# Nanobody design against PTS lactose/cellobiose transporter subunit IIA

Target, from *Lentilactobacillus*: MDEEQITQVSMMMLTKSGNAKRELNQALDELSGDVIDGEQVIIHIQRAHELIIEAHKLQNTVIKNEPNVNYSMLLTHAQDTLMNVETIEFITKKLAKIEIHD

Starting nanobody and initial template, numbered sequentially: QVQLQESGGGLVQAGGSLRLSCAASGGNSVFGLMAWFRQAPGKAREFAAGISRVGGRTDYEDSVKGRFTISRDNAKNTMYLQMNSLKPEDTAVYYCAAALFLEGDDQNPLSQYEYWGKGTQVTVSS

Co-folded model of the target and the binder:
């Protein structure tokens, strides 16, 4: 995979991760409201989850290459952003289970 | 408490059809993932079909692809399994299962399902 392809994958990963974070923020906004719409919380978290899966598939296209993949600051940033969004997803799911349970 | 209740099981001849239903009731019954598992006599409980709430993404165990169709009605919190061209090998107790969220991209792992029905017997005679 050449440098231009790595840049394209990195930008696509950042876009997917950014959109997932937006969905998670909307779920968290719903959870902080006076009346919680549990269906909307589930929908936002599920949308974020699908975007995170898509970002991982993009990351895997790079990782399948040899261990000698050239260093890229943009790819590193994209990977860090994805991991941060996964952490936000984990926490958001935990909060949702606390607030939505009977 | 959340409860899942299966219906539609029974005895049918090979080549026949059955439609299973799973209705969710009680508590907060909104689920991001629902699935059917089945357990044949002497065997482990196995994934048969699953469906996600967002995107409606379906997945099927290989031996049922093309014969079984999973669907859900989100307004009624009800999931269906249309089983056509039934074979004696399909004889099993069929369990409805649900989870708040899909973990990863694989619907198959039994451990992600938080809620389970009591099961309904499907018997396919030769």
């Amino acid at each position: 995979m050449d440098e231009e392809q790595i840049t394209q994958v990195s930008m696509m990963m950042l876009t997917k991760s950014g959109n997932a974070k937006r969905e998670l923020n909307q779920a968290l906004d719903e959870l902080s409201g006076d009346v919680i719409d549990g269906e909307q919380v589930i929908i936002h978290i599920q949308r974020a989850h699908e975007l995170i899966i898509e970002a991982h598939k993009l990351q895997n296209t790079v990782i399948k290459n040899e261990p000698n993949v050239n260093y890229s600051m943009l790819l590193t940033h994209a990977q860090d952003t994805l991991m941060n969004v996964e952490t936000i997803e984990f926490i958001t799911k935990k909060l949702a289970k606390i607030e939505i349970h009977d | 408490q959340v409860q899942l209740q299966e219906s539609g099981g029974g005895l049918v001849q090979a080549g026949g059809s059955l439609r299973l239903s799973c209705a969710a009731s009680g508590g907060n019954s909104v689920f991001g993932l629902m699935a059917w598992f089945r357990q044949a006599p002497g065997k482990a409980r196995e994934f048969a079909a699953g469906i996600s709430r967002v995107g409606g993404r379906t997945d099927y165990e290989d031996s049922v692809k093309g014969r079984f169709t999973i669907s859900r009605d989100n307004a009624k919190n009800t999931m269906y399994l249309q089983m056509n061209s039934l074979k004696p090998e399909d004889t099993a107790v069929y369990y409805c299962a649900a989870a708040l969220f899909l973990e990863g991209d694989d619907q198959n792992p039994l451990s992600q399902y938080e809620y389970w029905g009591k099961g309904t017997q499907v018997t396919v005679s030769s």

All structures and binding outcomes here were computed, not measured experimentally.

## Step 1: G27A

G27 in the nanobody's CDR1 had no steady target contact. Its replacement with alanine left predicted stability about the same. A27 made no steady contact either, and the template was kept.

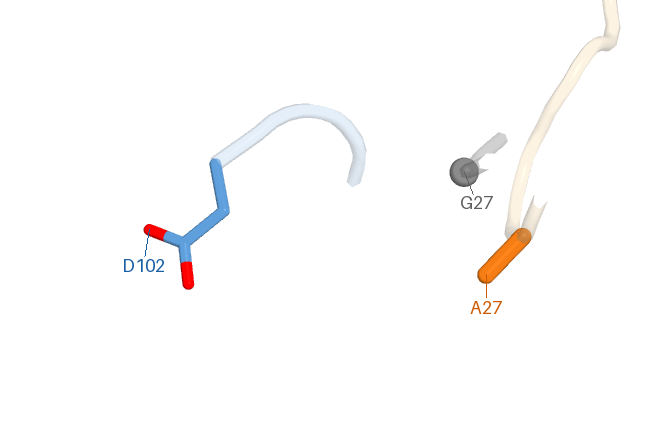
G27A near target D102, with the old side chain gray, the new one orange and target residues blue. In every panel, a dashed line is a polar contact in that particular model; the text counts only contacts that most of the models share.

## Step 2: G27N and E114Q

The noncontacting G27 became asparagine, while CDR3 E114, salt-bridged to target K97, became glutamine. The pair was predicted to have little effect, so the template stayed. Neither new residue made steady contact, suggesting that this salt bridge was dispensable.

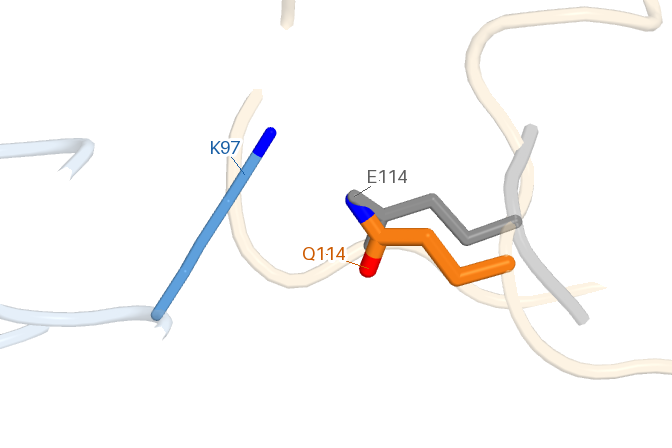
E114Q with target K97.

## Step 3: R53N, F101D and L102Y

CDR2 R53 formed a salt bridge with target E39. In CDR3, F101 packed against target I42, I45, K93, A96 and K97, and L102 lay against target H49, hydrogen-bonding to it through the backbone.

The replacements were predicted to destabilize the complex greatly and were discarded. No reliable binding arrangement emerged. Putting charged aspartate into a largely hydrophobic site was a plausible cause, though not isolated.

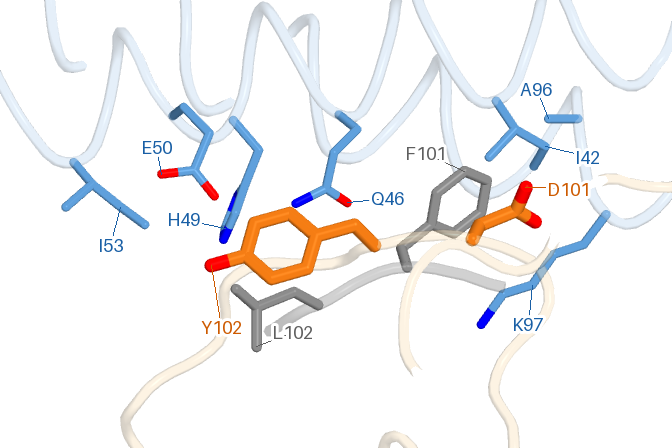
F101D and L102Y laid onto the template's pose, with target I42, H49, A96 and K97.

## Step 4: S52L

S52 in CDR2 only grazed target Q46. Leucine here was predicted to stabilize the complex, and this variant became the template. L52 brushed target Q46 and E50. The larger side chain may have filled space at the interface's edge, but such light contacts explained little.

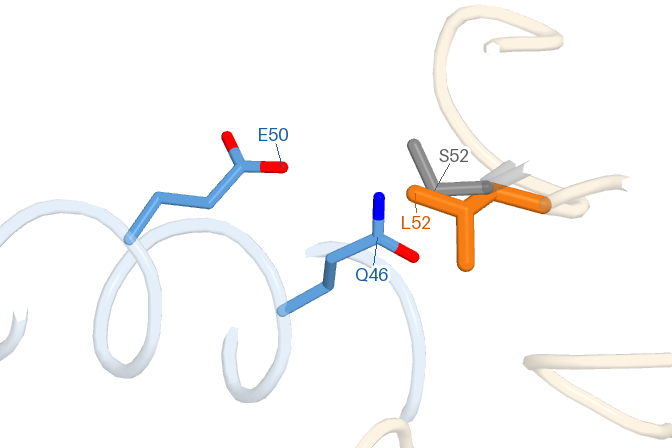
S52L with target Q46 and E50.

## Step 5: F101Y

F101, nestled against target I42, I45, K93 and A96, gained a hydroxyl. The prediction was a destabilized complex, so phenylalanine stayed.

Y101 packed only on target K93, and binder E103 lost its salt bridge to that lysine, although binder L100 gained contact with target I100. The polar hydroxyl probably fitted poorly among nonpolar side chains, displacing the ring.

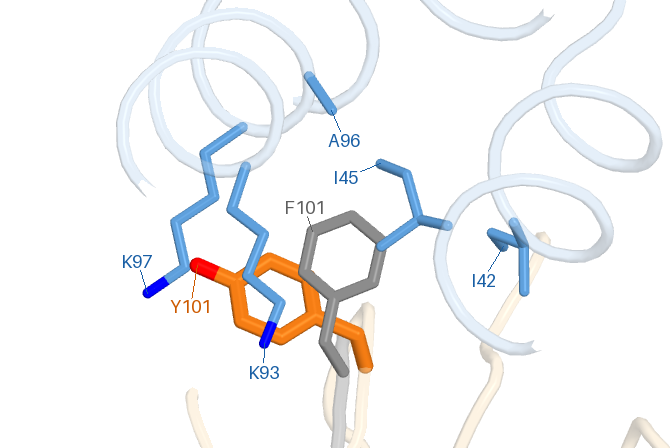
F101Y with target I42, I45, K93, A96 and K97.

## Step 6: Y115F

CDR3 Y115 lightly touched target H101. Removing its hydroxyl neither stabilized nor destabilized the modelled complex appreciably. F115 packed against H101, suggesting that either ring suited this spot. The template kept tyrosine.

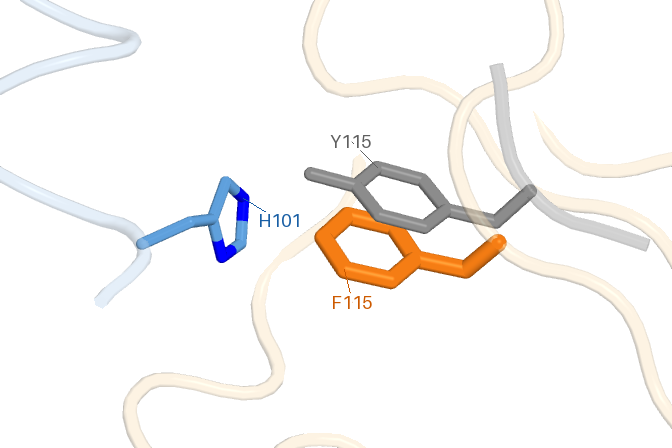
Y115F with target H101.

## Step 7: N28G

CDR1 N28 rested on target I100. With glycine there, predicted stability hardly moved, and the template stood. G28 had no steady contact, so the asparagine's packing apparently contributed little.

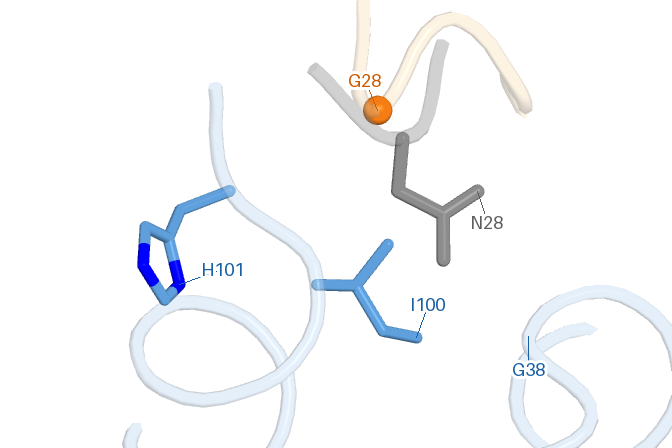
N28G with target G38, I100 and H101.

## Step 8: S29G, R53L and D105S

CDR1 S29 had no steady contact, R53 paired with target E39, and CDR3 D105 packed on target I53. Replacing them made little predicted difference, and the template was retained.

L53 traded the salt bridge for packing on target E39 and I42, G29 grazed target H101, and S105 only brushed target I53. Binder L102 gained a backbone hydrogen bond to target Q46. Gains and losses may have cancelled.

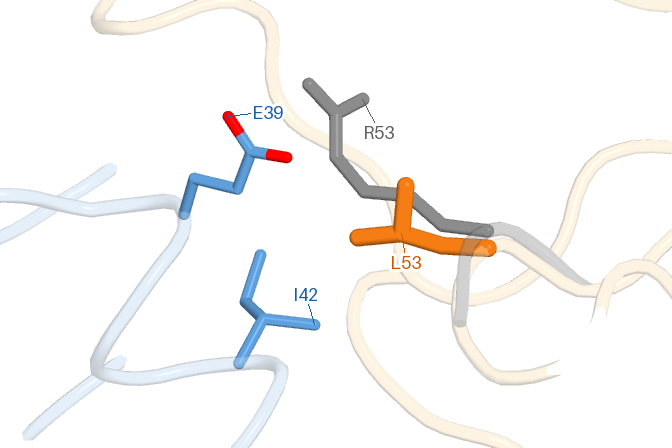
R53L with target E39 and I42.

## Step 9: G32A, L100Y and E114D

CDR1 G32 skimmed target I42, while CDR3 L100 packed on target K97 and E114 formed a salt bridge with it. Together, the replacements were predicted to stabilize the complex, and all entered the template.

A32 packed on target Q46, Y100 lay against target I42, and the shorter D114 preserved the salt bridge. The added methyl and aromatic ring may have improved the fit, but no replacement could be credited individually.

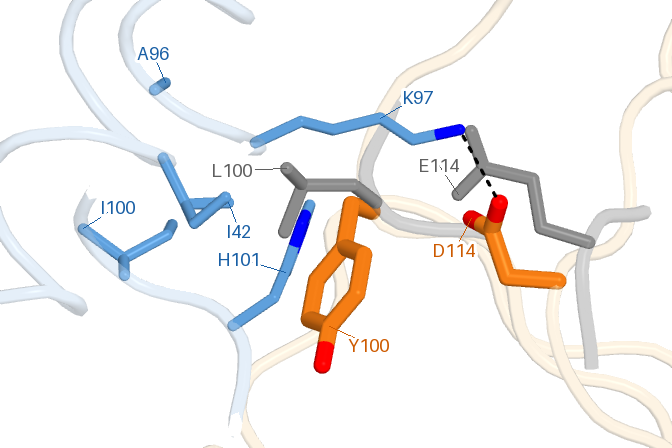
L100Y and E114D with target I42, K97 and I100.

## Step 10: Y100L, F101I and Q107M

Y100 touched target I42, F101 sat against target I42, I45, K93, A96 and K97, and CDR3 Q107 had no steady contact. This set was predicted to destabilize the complex and was dropped.

L100 packed on target I42 and K97, while I101 lost target I42 and A96. M107 made no steady contact, and binder E103 gained a salt bridge to target K97. The smaller aliphatic side chains probably filled the site less well than the rings.

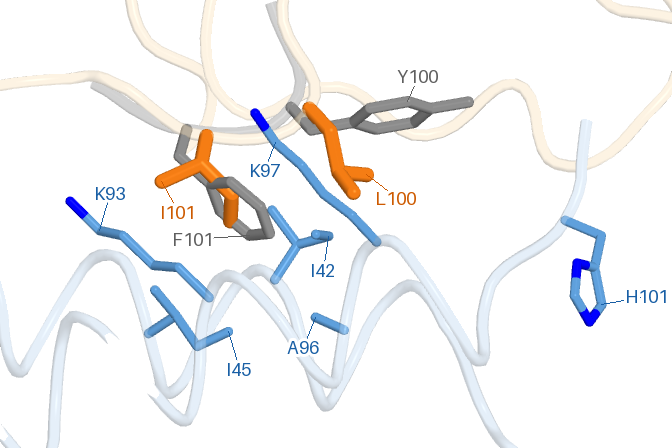
F101I and Y100L with target I42, I45, K93, A96 and K97.

## Step 11: R53L and Q112E

R53 still packed against target E39 and formed its salt bridge, whereas CDR3 Q112 lacked steady contact. Predictions showed the pair stabilizing the complex, making it the new template.

L53 only grazed target I42, I43 and Q46, and E112 made no steady contact. Binder F101 lost its packing on target I42, as did binder D105 on target I53. These contacts did not explain the gain. Since R53L had appeared in the neutral step 8, Q112E or the changed background may have mattered.

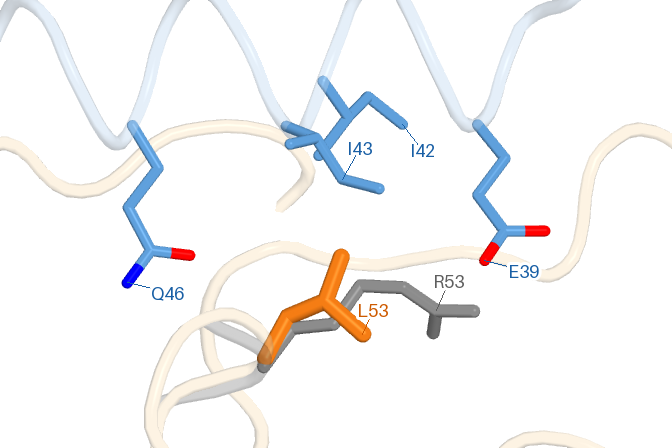
R53L with target E39, I42, I43 and Q46.

## Step 12: F31I, Y100E and F101L

CDR1 F31 brushed target I42. Y100 now packed on target K97 and I100, and F101 on target I45, K93, A96 and K97. A large predicted destabilization followed, leaving the template unchanged.

The variant could not be placed reliably on the target. Losing these aromatic rings while adding a charge near target I100 probably undermined the hydrophobic packing.

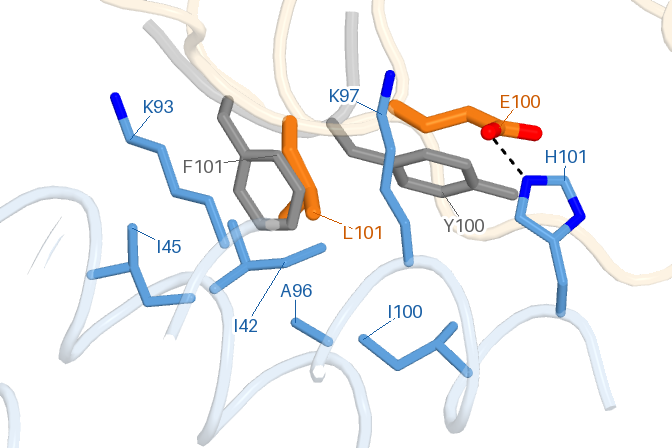
F101L and Y100E with target I45, K93, A96, K97 and I100.

## Step 13: N28P and V54I

N28 touched target I100, while CDR2 V54 packed on target I43 and Q46 and made a backbone hydrogen bond to Q46. The pair was predicted to destabilize the complex severely and was not kept.

Both new residues retained the packing, but I54 lacked the hydrogen bond. Isoleucine's extra bulk may have shifted CDR2, or proline may have strained CDR1. The contacts alone hardly accounted for so large an effect.

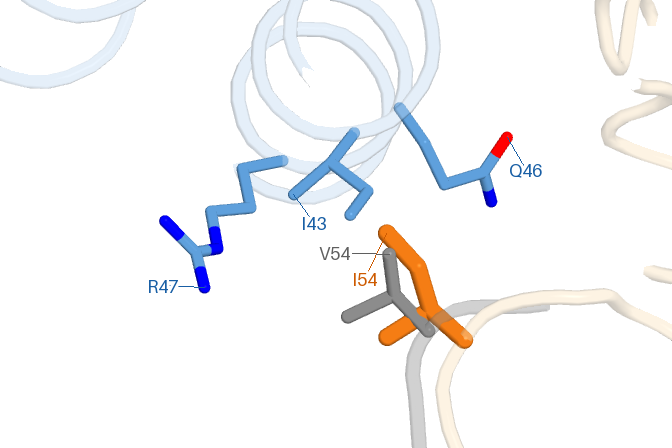
V54I with target I43, Q46 and R47.

## Step 14: L53A, Y100F and E103Y

L53 grazed target I42, I43 and Q46, Y100 lay on target K97 and I100, and CDR3 E103 packed against target K93 in a salt bridge. In the prediction, these replacements strongly destabilized the complex, so the template stayed.

The binding geometry became uncertain. Tyrosine could not reproduce E103's charge pairing, which may have mattered, though the other replacements could also have contributed.

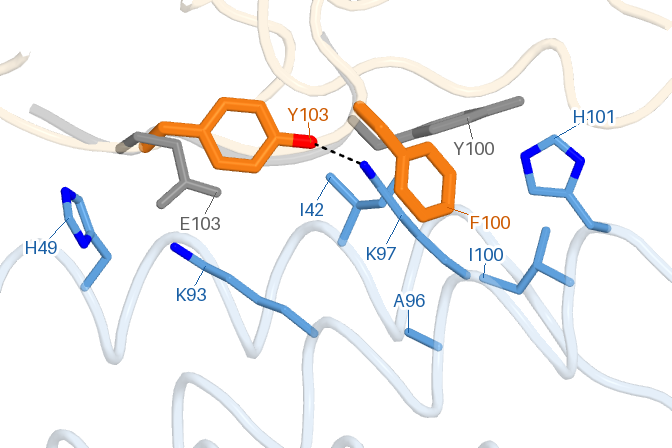
Y100F and E103Y with target K93, K97 and I100.

## Step 15: V30A

CDR1 V30 packed on target E39 and I42. Shortening it left the complex about as stable in the prediction, and valine was retained. A30 kept only E39, while binder L53 gained packing on target I43, perhaps compensating.

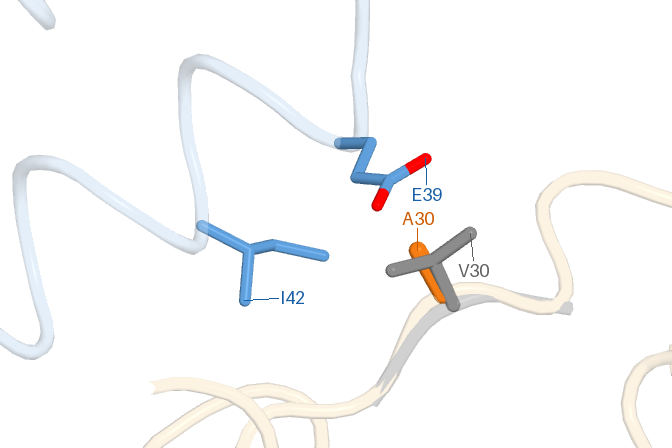
V30A with target E39 and I42.

## Step 16: L52G and L53Y

L52 lightly touched target Q46 and E50, and L53 skimmed target I42, I43 and Q46. The replacements were predicted to destabilize the complex sharply and were set aside.

No dependable pose was found. Glycine may have loosened CDR2 and removed the benefit seen with S52L, while tyrosine may have crowded the target helix.

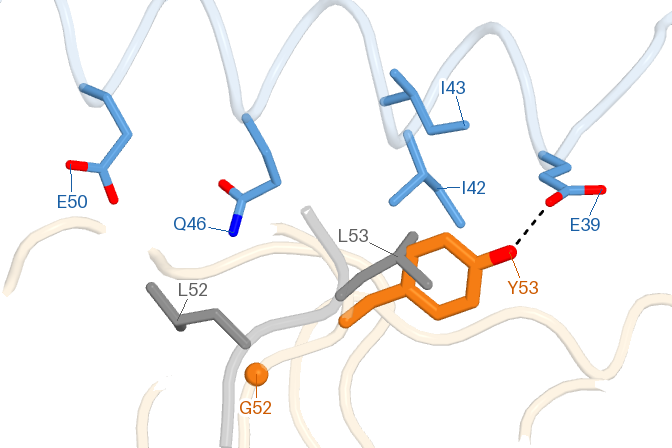
L53Y and L52G with target I42, I43, Q46 and E50.

## The final design

The best design was the template from step 11, carrying G32A, S52L, R53L, L100Y, Q112E and E114D. Its complex was confidently modelled and predicted to be far more stable than the starting one.

Final sequence: QVQLQESGGGLVQAGGSLRLSCAASGGNSVFALMAWFRQAPGKAREFAAGILLVGGRTDYEDSVKGRFTISRDNAKNTMYLQMNSLKPEDTAVYYCAAAYFLEGDDQNPLSEYDYWGKGTQVTVSS

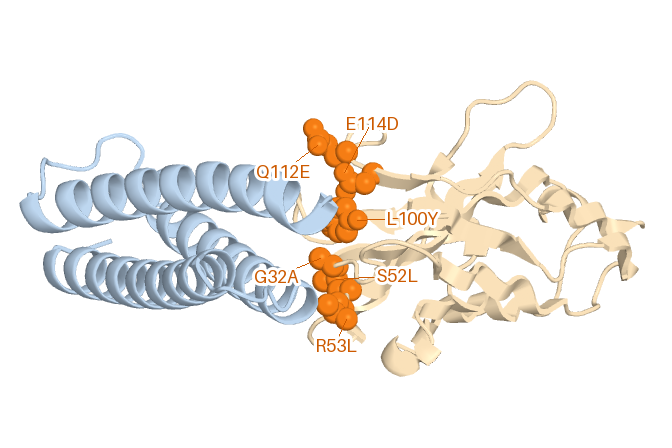
The final complex, with the target pale blue, the binder pale orange and side chains differing from the start as orange spheres.

## What this target wants

The predictions favored a CDR3 that combined aromatic packing with acidic partners for the target's lysines. Binder F101 covered target I45, K93, A96 and K97, with Y100 alongside on target K97 and I100. Binder E103 paired with target K93 and D114 with target K97, though the charge at 114 appeared dispensable earlier. The backbones of binder L102 and G104 hydrogen-bonded to target H49, and that of L102 also to target K93.

In CDR2, the predictions favored leucine at 52 and the compact V54, which packed on target I43 and hydrogen-bonded to target Q46. Binder R57 paired with target E50 but was never varied. Position 53 did not need its salt bridge, and binder positions 27, 28, 30 and 115 tolerated small replacements.

The clearest thing to avoid was replacing F101: even tyrosine was predicted to destabilize the complex, as was every combination that changed it. Charge at 100, loss of the acid at 103, proline at 28, isoleucine at 54, and glycine at 52 with tyrosine at 53 were also disfavored, though only in combinations that left individual blame uncertain.